# Nanobody mutations against Chlamydomonas Mediator subunit 31

The target was Mediator of RNA polymerase II transcription subunit 31 from Chlamydomonas.

Target sequence: MTPDVMDIDSNQRRRCGEMETGCSNHQRAVIELEFVQCLANPHYLNWLAQNRYFEDQAFCNYLAYLQYWRQPEYSKFIQYPHCLFFLELVQSSEFRKAVANNLVSDFIHTQQYNFWKNYAVNRANEAV

Starting nanobody, numbered sequentially along the chain: EVQLVESGGGLVQAGGSLRLSCVASGITIEDNVMAWYRQPPGNERDWVATIFGDLIFYADSVKGRFTVSRDNAKNTLYLQMNSLEPEDTATYYCWDFWGIIWGQGTLVTVSS

All structures and effects reported here were computed predictions, not measurements.

## Step 1: F52S, F57T

F to S at position 52 and F to T at position 57 were predicted to make the nanobody bind far worse than its parent, the starting design. In CDR2, F52 had rested against target L89, F107 and I108, and F57 against target E94, F95 and A98. The mutant could not be placed reliably, plausibly because small polar side chains left this largely hydrophobic surface uncovered.

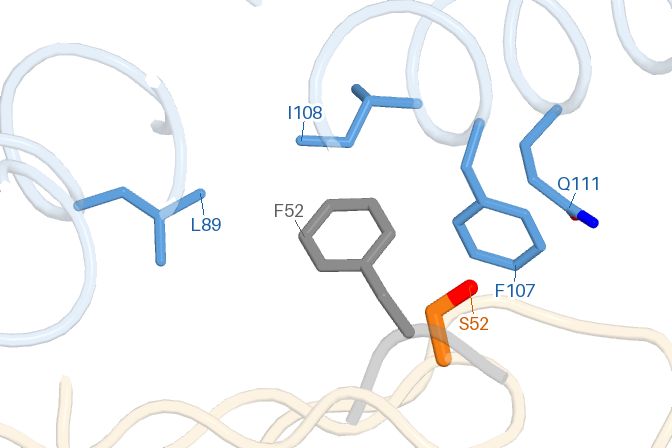
F to S at position 52 laid onto the parent's pose, with the old side chain gray, the new one orange and target L89, F107 and I108 blue. Only one of the repeated predictions is pictured each time, with dashes for its possible hydrogen bonds; the text follows the consensus of the predictions, so the two can differ.

## Step 2: N32Y, I56T, W98K, I100D

When the binder took on N to Y at position 32, I to T at 56, W to K at 98 and I to D at 100, its predicted engagement was impaired. In CDR3, W98 had contacted target H82, F86, Q111, Q112 and F115, and I100 had met target P81, H82 and F85. The pose shifted, leaving K98 against target N114 and D100 against target F115. Lost hydrophobic packing was a likely cause, though no mutation was isolated.

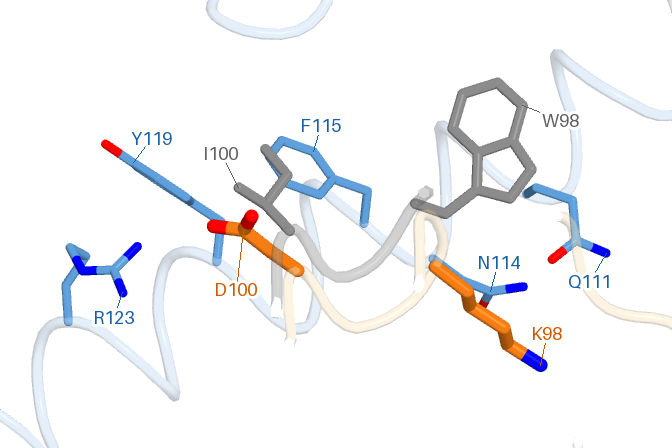
W to K at position 98 and I to D at 100 near target Q111, N114 and F115, with the parent laid onto the new pose.

## Step 3: G53M, L55A, W95M, F97A

Predicted affinity fell sharply after G to M at position 53, L to A at 55, W to M at 95 and F to A at 97. Binder F97 had sat among target H82, F85, F86 and L89, with binder W95 also on F85 and binder L55 on target V104. No dependable complex emerged, perhaps because all three side chains had shrunk.

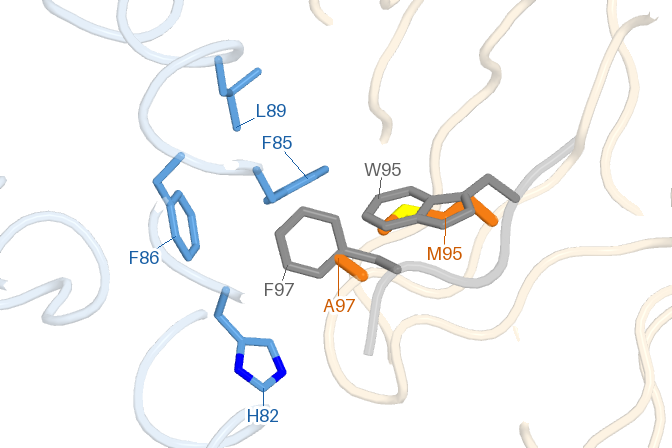
F to A at position 97 and W to M at 95, beside target H82, F85, F86 and L89.

## Step 4: G53D

The effect of G to D at position 53, judged against the parent, was a large reduction in predicted binding. Binder G53 had only grazed target F107, and the mutant's placement was uncertain. That slight contact did not explain the loss.

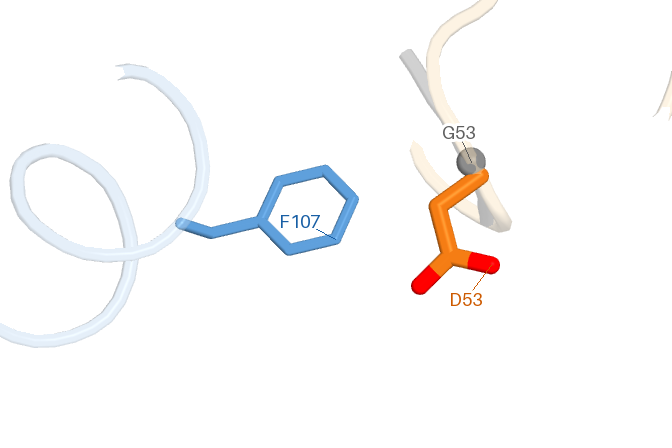
G to D at position 53 near target F107, laid onto the parent's pose.

## Step 5: F52V, I56T, Y58V, F97Y

In modelled binding, F to V at position 52, I to T at 56, Y to V at 58 and F to Y at 97 left the binder far inferior to the parent. It found no convincing pose. Two phenylalanines facing hydrophobic target residues had changed, as had Y58, which had made backbone hydrogen bonds to target S92 and E94, so the cause stayed unresolved.

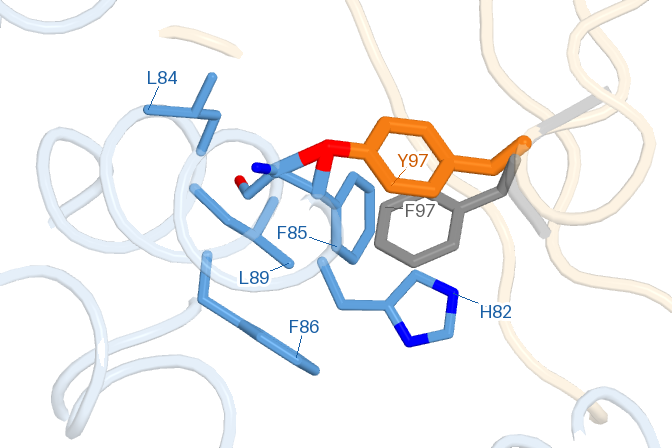
F to Y at position 97, with target H82, F85, F86 and L89.

## Step 6: D31L, F57M

Introduced together, D to L at position 31 and F to M at position 57 were a major setback for predicted binding. Binder D31 had scarcely reached target Q111, so losing the F57 ring from target E94, F95 and A98 seemed the likelier cause. There was no trustworthy pose to check this against.

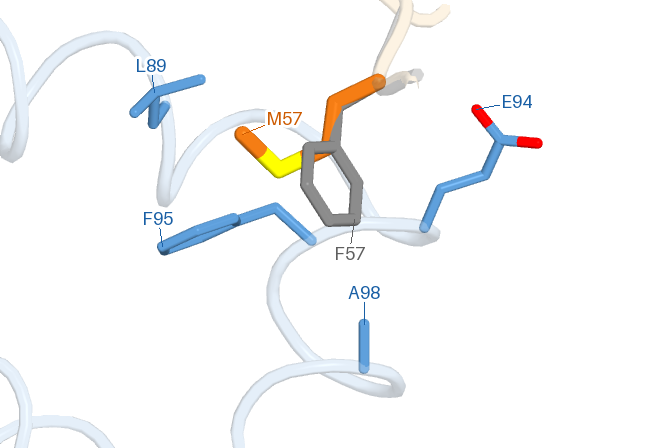
F to M at position 57 laid onto the parent's pose, near target E94, F95 and A98.

## Step 7: L55T, G99S

L to T at position 55 and G to S at position 99 were predicted to make the nanobody bind far worse. Binder L55 had leaned on target V104, while G99 had brushed target F115. These modest contacts offered little explanation for the mutant's lack of a reliable pose.

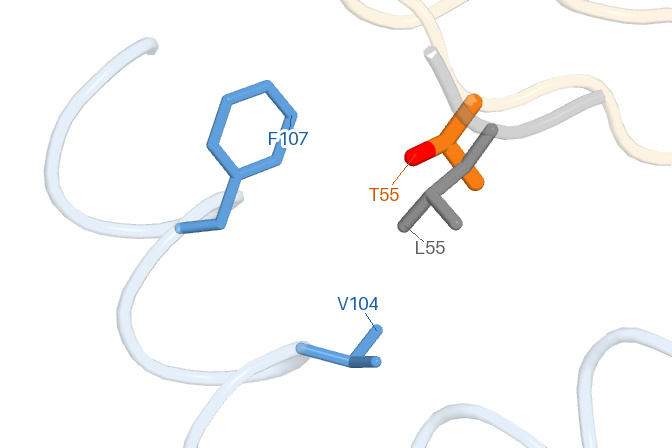
L to T at position 55, with target V104 and F107.

## Step 8: D31N, N32H, V33I, G53D

With D to N at position 31, N to H at 32, V to I at 33 and G to D at 53, predicted engagement was enhanced, and this design became the parent. CDR1 had previously only skimmed target Q111. Now N31 and I33 made backbone hydrogen bonds to it, and I33 packed against target F85, F107, I108 and Q111. Binder D53 settled on target F107, while Y37 left target E88 and L55 loosened from target V104.

The extra carbon of isoleucine may have helped CDR1 reach the hydrophobic surface, though the four mutations shared the credit. D53 had been damaging alone in step 4, so its effect apparently depended on its neighbours.

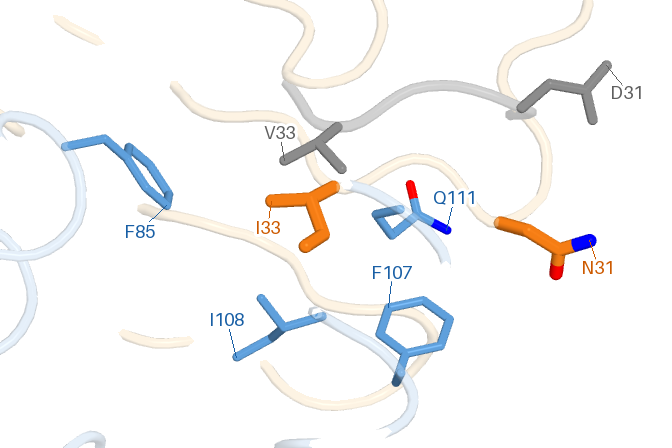
V to I at position 33 and D to N at 31, with target F85, F107, I108 and Q111.

## Step 9: F57L

Predicted affinity was reduced after F to L at position 57. Leucine still met target E94 and F95 but missed A98, and binder I33 lost its backbone hydrogen bond to target Q111. The site seemed to need the ring's reach as well as its hydrophobicity.

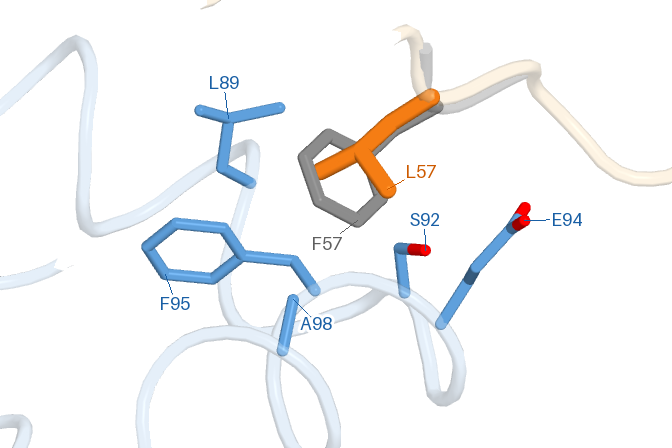
F to L at position 57, with target E94, F95 and A98.

## Step 10: I33M, F57L, F97Y, I100L

The combined effect of I to M at position 33, F to L at 57, F to Y at 97 and I to L at 100 was a steep drop in predicted binding. All four parent residues had packed against the target, I100 against target P81, H82 and F115. The mutant had no well-defined pose, suggesting that similar chemistry could not stand in for matching shape.

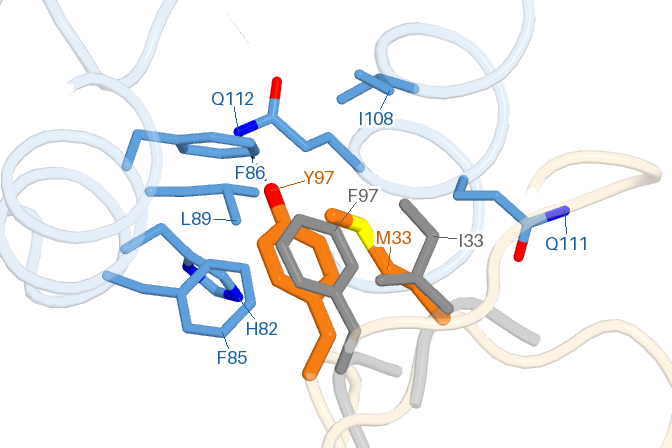
F to Y at position 97 and I to M at 33, with target H82, F85, F86, I108 and Q111.

## Step 11: G99N

In predicted binding, G to N at position 99 left the binder about level with the parent, which was retained. Both residues only grazed target F115, consistent with a peripheral position. Binder W98 lost a hydrogen bond to target Q111 at no evident cost.

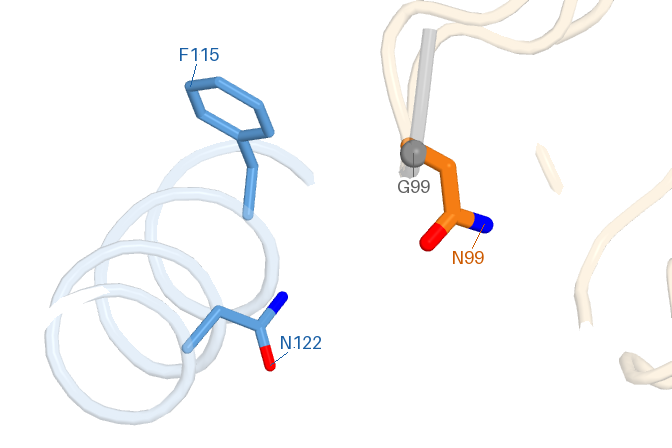
G to N at position 99, with target F115 and N122.

## Step 12: N31D, H32Y, D53G, F57L

Introduced together, N to D at position 31, H to Y at 32, D to G at 53 and F to L at 57 were a large predicted setback. Binder G53 gave up most contact with target F107, L57 again missed target A98, and F97 withdrew from target Q111 and Q112. These losses presumably outweighed gains such as binder W98 meeting target H82 and Q112.

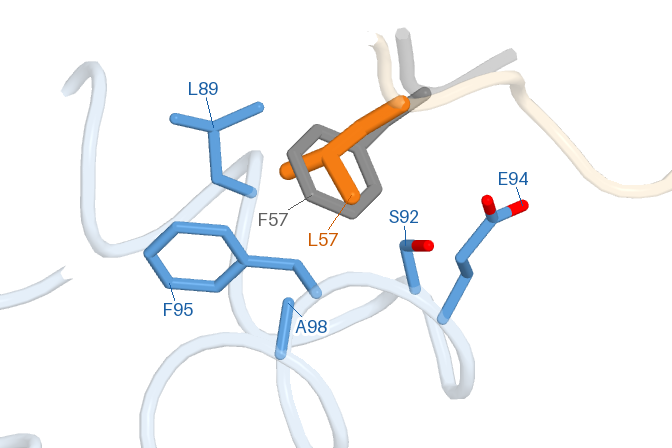
F to L at position 57, beside target L89, S92, E94, F95 and A98.

## Step 13: N31F

N to F at position 31 was predicted to weaken binding. The backbone hydrogen bond to target Q111 survived, but the ring added no packing. Binder F52 traded target L89 for V104, and binder F57 picked up L89. These exchanges did not clearly account for the decline.

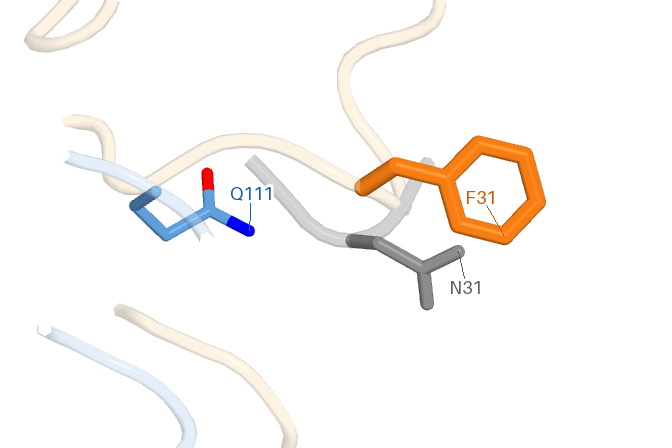
N to F at position 31, with target Q111.

## Step 14: F52W

When the binder took on F to W at position 52, its modelled engagement was severely impaired. F52 had fitted among target L89, F95, F107 and I108. The mutant could not be positioned with confidence, possibly because the larger indole ring crowded this site.

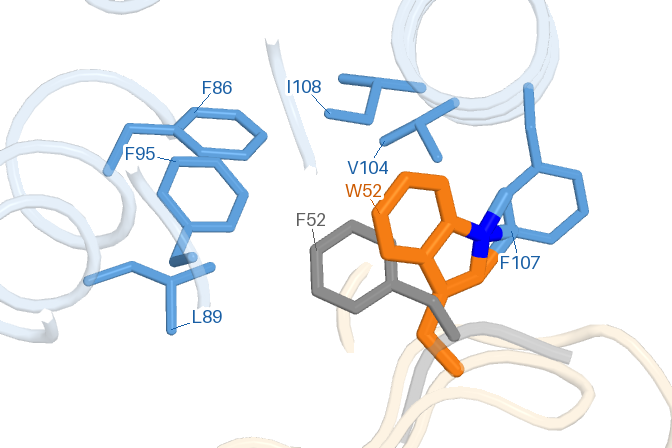
F to W at position 52, with target L89, F95, F107 and I108.

## Step 15: F52Q, F97H

Predicted affinity was greatly reduced after F to Q at position 52 and F to H at position 97. No credible pose remained. Both mutations put polar groups where rings had met hydrophobic target residues, including F107 and F86, and burying such groups without hydrogen-bond partners was probably costly.

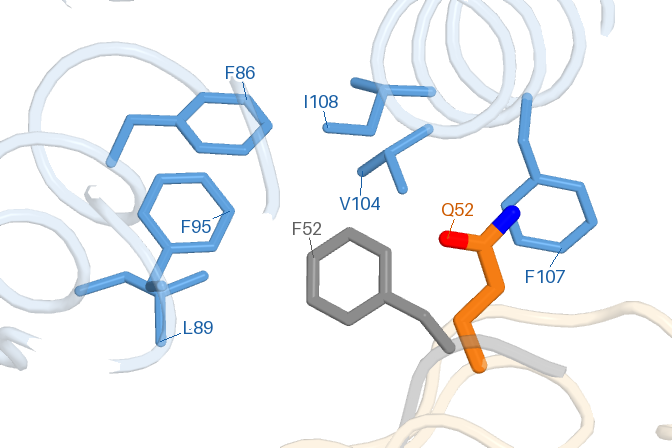
F to Q at position 52 laid onto the parent's pose, near target L89, F95, F107 and I108.

## Step 16: I33V, T50P, L55M, G99S

Judged against the parent, I to V at position 33, T to P at 50, L to M at 55 and G to S at 99 reduced predicted binding. Binder P50 kept contact with target F85 and L89, and M55 packed against target V104. V33, however, lost target I108 and the backbone hydrogen bond to target Q111, which may have contributed.

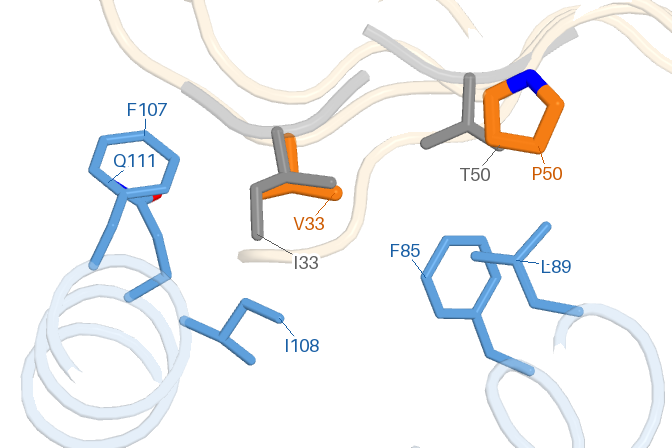
I to V at position 33 and T to P at 50, with target F85, L89, I108 and Q111.

## Step 17: F52M

In predicted binding, F to M at position 52 made the binder superior to the parent, and it was carried forward. Methionine kept target F95 and I108, gained F85, and let go of L89 and F107. Its flexible hydrophobic chain may have followed this surface better than a rigid ring.

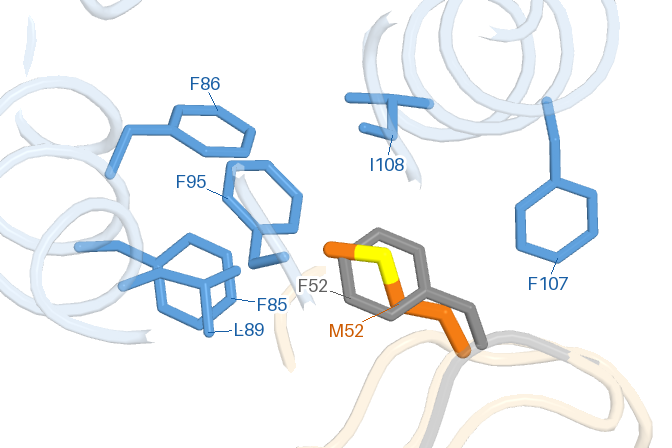
F to M at position 52, with target F85, L89, F95, F107 and I108.

## Step 18: L55W, F97W

L to W at position 55 and F to W at position 97 were a setback for predicted binding. Binder W55 reached target L103, V104 and F107, and W97 kept the packing partners of F97. However, backbone hydrogen bonds from binder position 97 to target H82 and from I33 to target Q111 disappeared, suggesting that the added bulk displaced the loops.

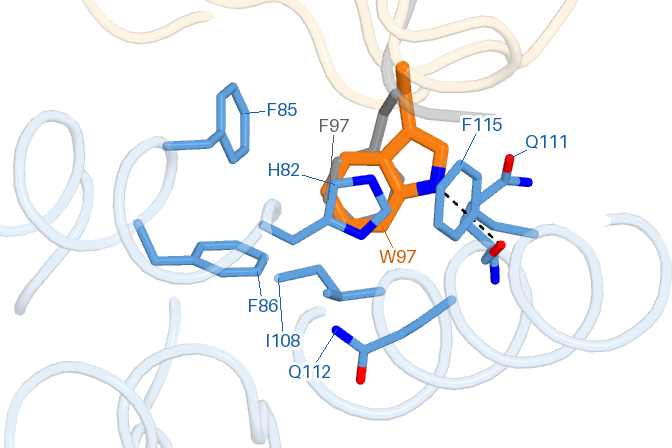
F to W at position 97, with target H82, F85, F86, Q111 and Q112.

## Step 19: T50V, W98K

T to V at position 50 and W to K at position 98 were predicted to make the nanobody bind better, and both were kept. Valine replaced a hydroxyl with a methyl against target F85 and L89, plausibly a better hydrophobic match. K98 retained target N114 but lost Q111. Elsewhere, binder D46 gained a salt bridge with target R70, binder W95 reached target H82 and F97 reached target I108, while I33 left target F85. K98 had also appeared in the weaker step 2 design, and its own contribution remained unknown.

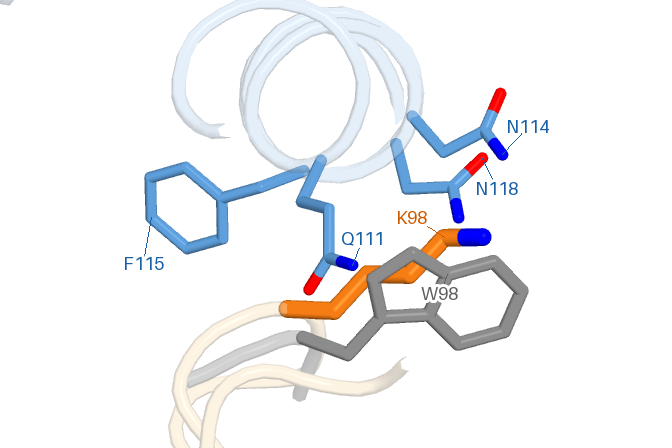
W to K at position 98, with target Q111, N114, F115 and N118.

## The final design and what the target favored

The best design combined the mutations of steps 8, 17 and 19. It had a confidently modelled interface and was predicted to bind far better than the start.

Final sequence: EVQLVESGGGLVQAGGSLRLSCVASGITIENHIMAWYRQPPGNERDWVAVIMDDLIFYADSVKGRFTVSRDNAKNTLYLQMNSLEPEDTATYYCWDFKGIIWGQGTLVTVSS

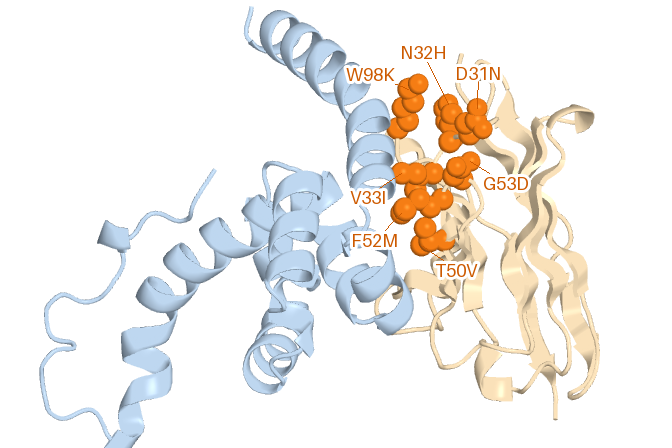
The whole final complex, with the target pale blue, the binder pale orange and side chains that differ from the start as orange spheres.

The predictions favored closely fitted hydrophobic side chains against the target's helices. These were binder I33 against target F107 and I108, V50 against target F85 and L89, and a flexible M52 against target F95, F107 and I108. Phenylalanine remained the preferred choice at binder position 57, over target E94, F95 and A98, and at 97, around target H82, F85 and F86, although 97 was never mutated alone. Binder W95 and I100 completed the packing around target H82.

Polar contacts bordered this core. Backbone hydrogen bonds joined binder N31 and I33 to target Q111, and F97 to target H82. In the framework, E44 and D46 paired with target R70, K63 paired with target E94, and W47 lay over target E88, L89 and S92.

The predictions argued against tryptophan at binder position 52, phenylalanine at 31, losing the ring at 57, and aspartate at 53 without the accompanying CDR1 mutations. They also disfavored combinations that made the core more polar, stripped its side chains, or added bulk at the expense of backbone hydrogen bonds.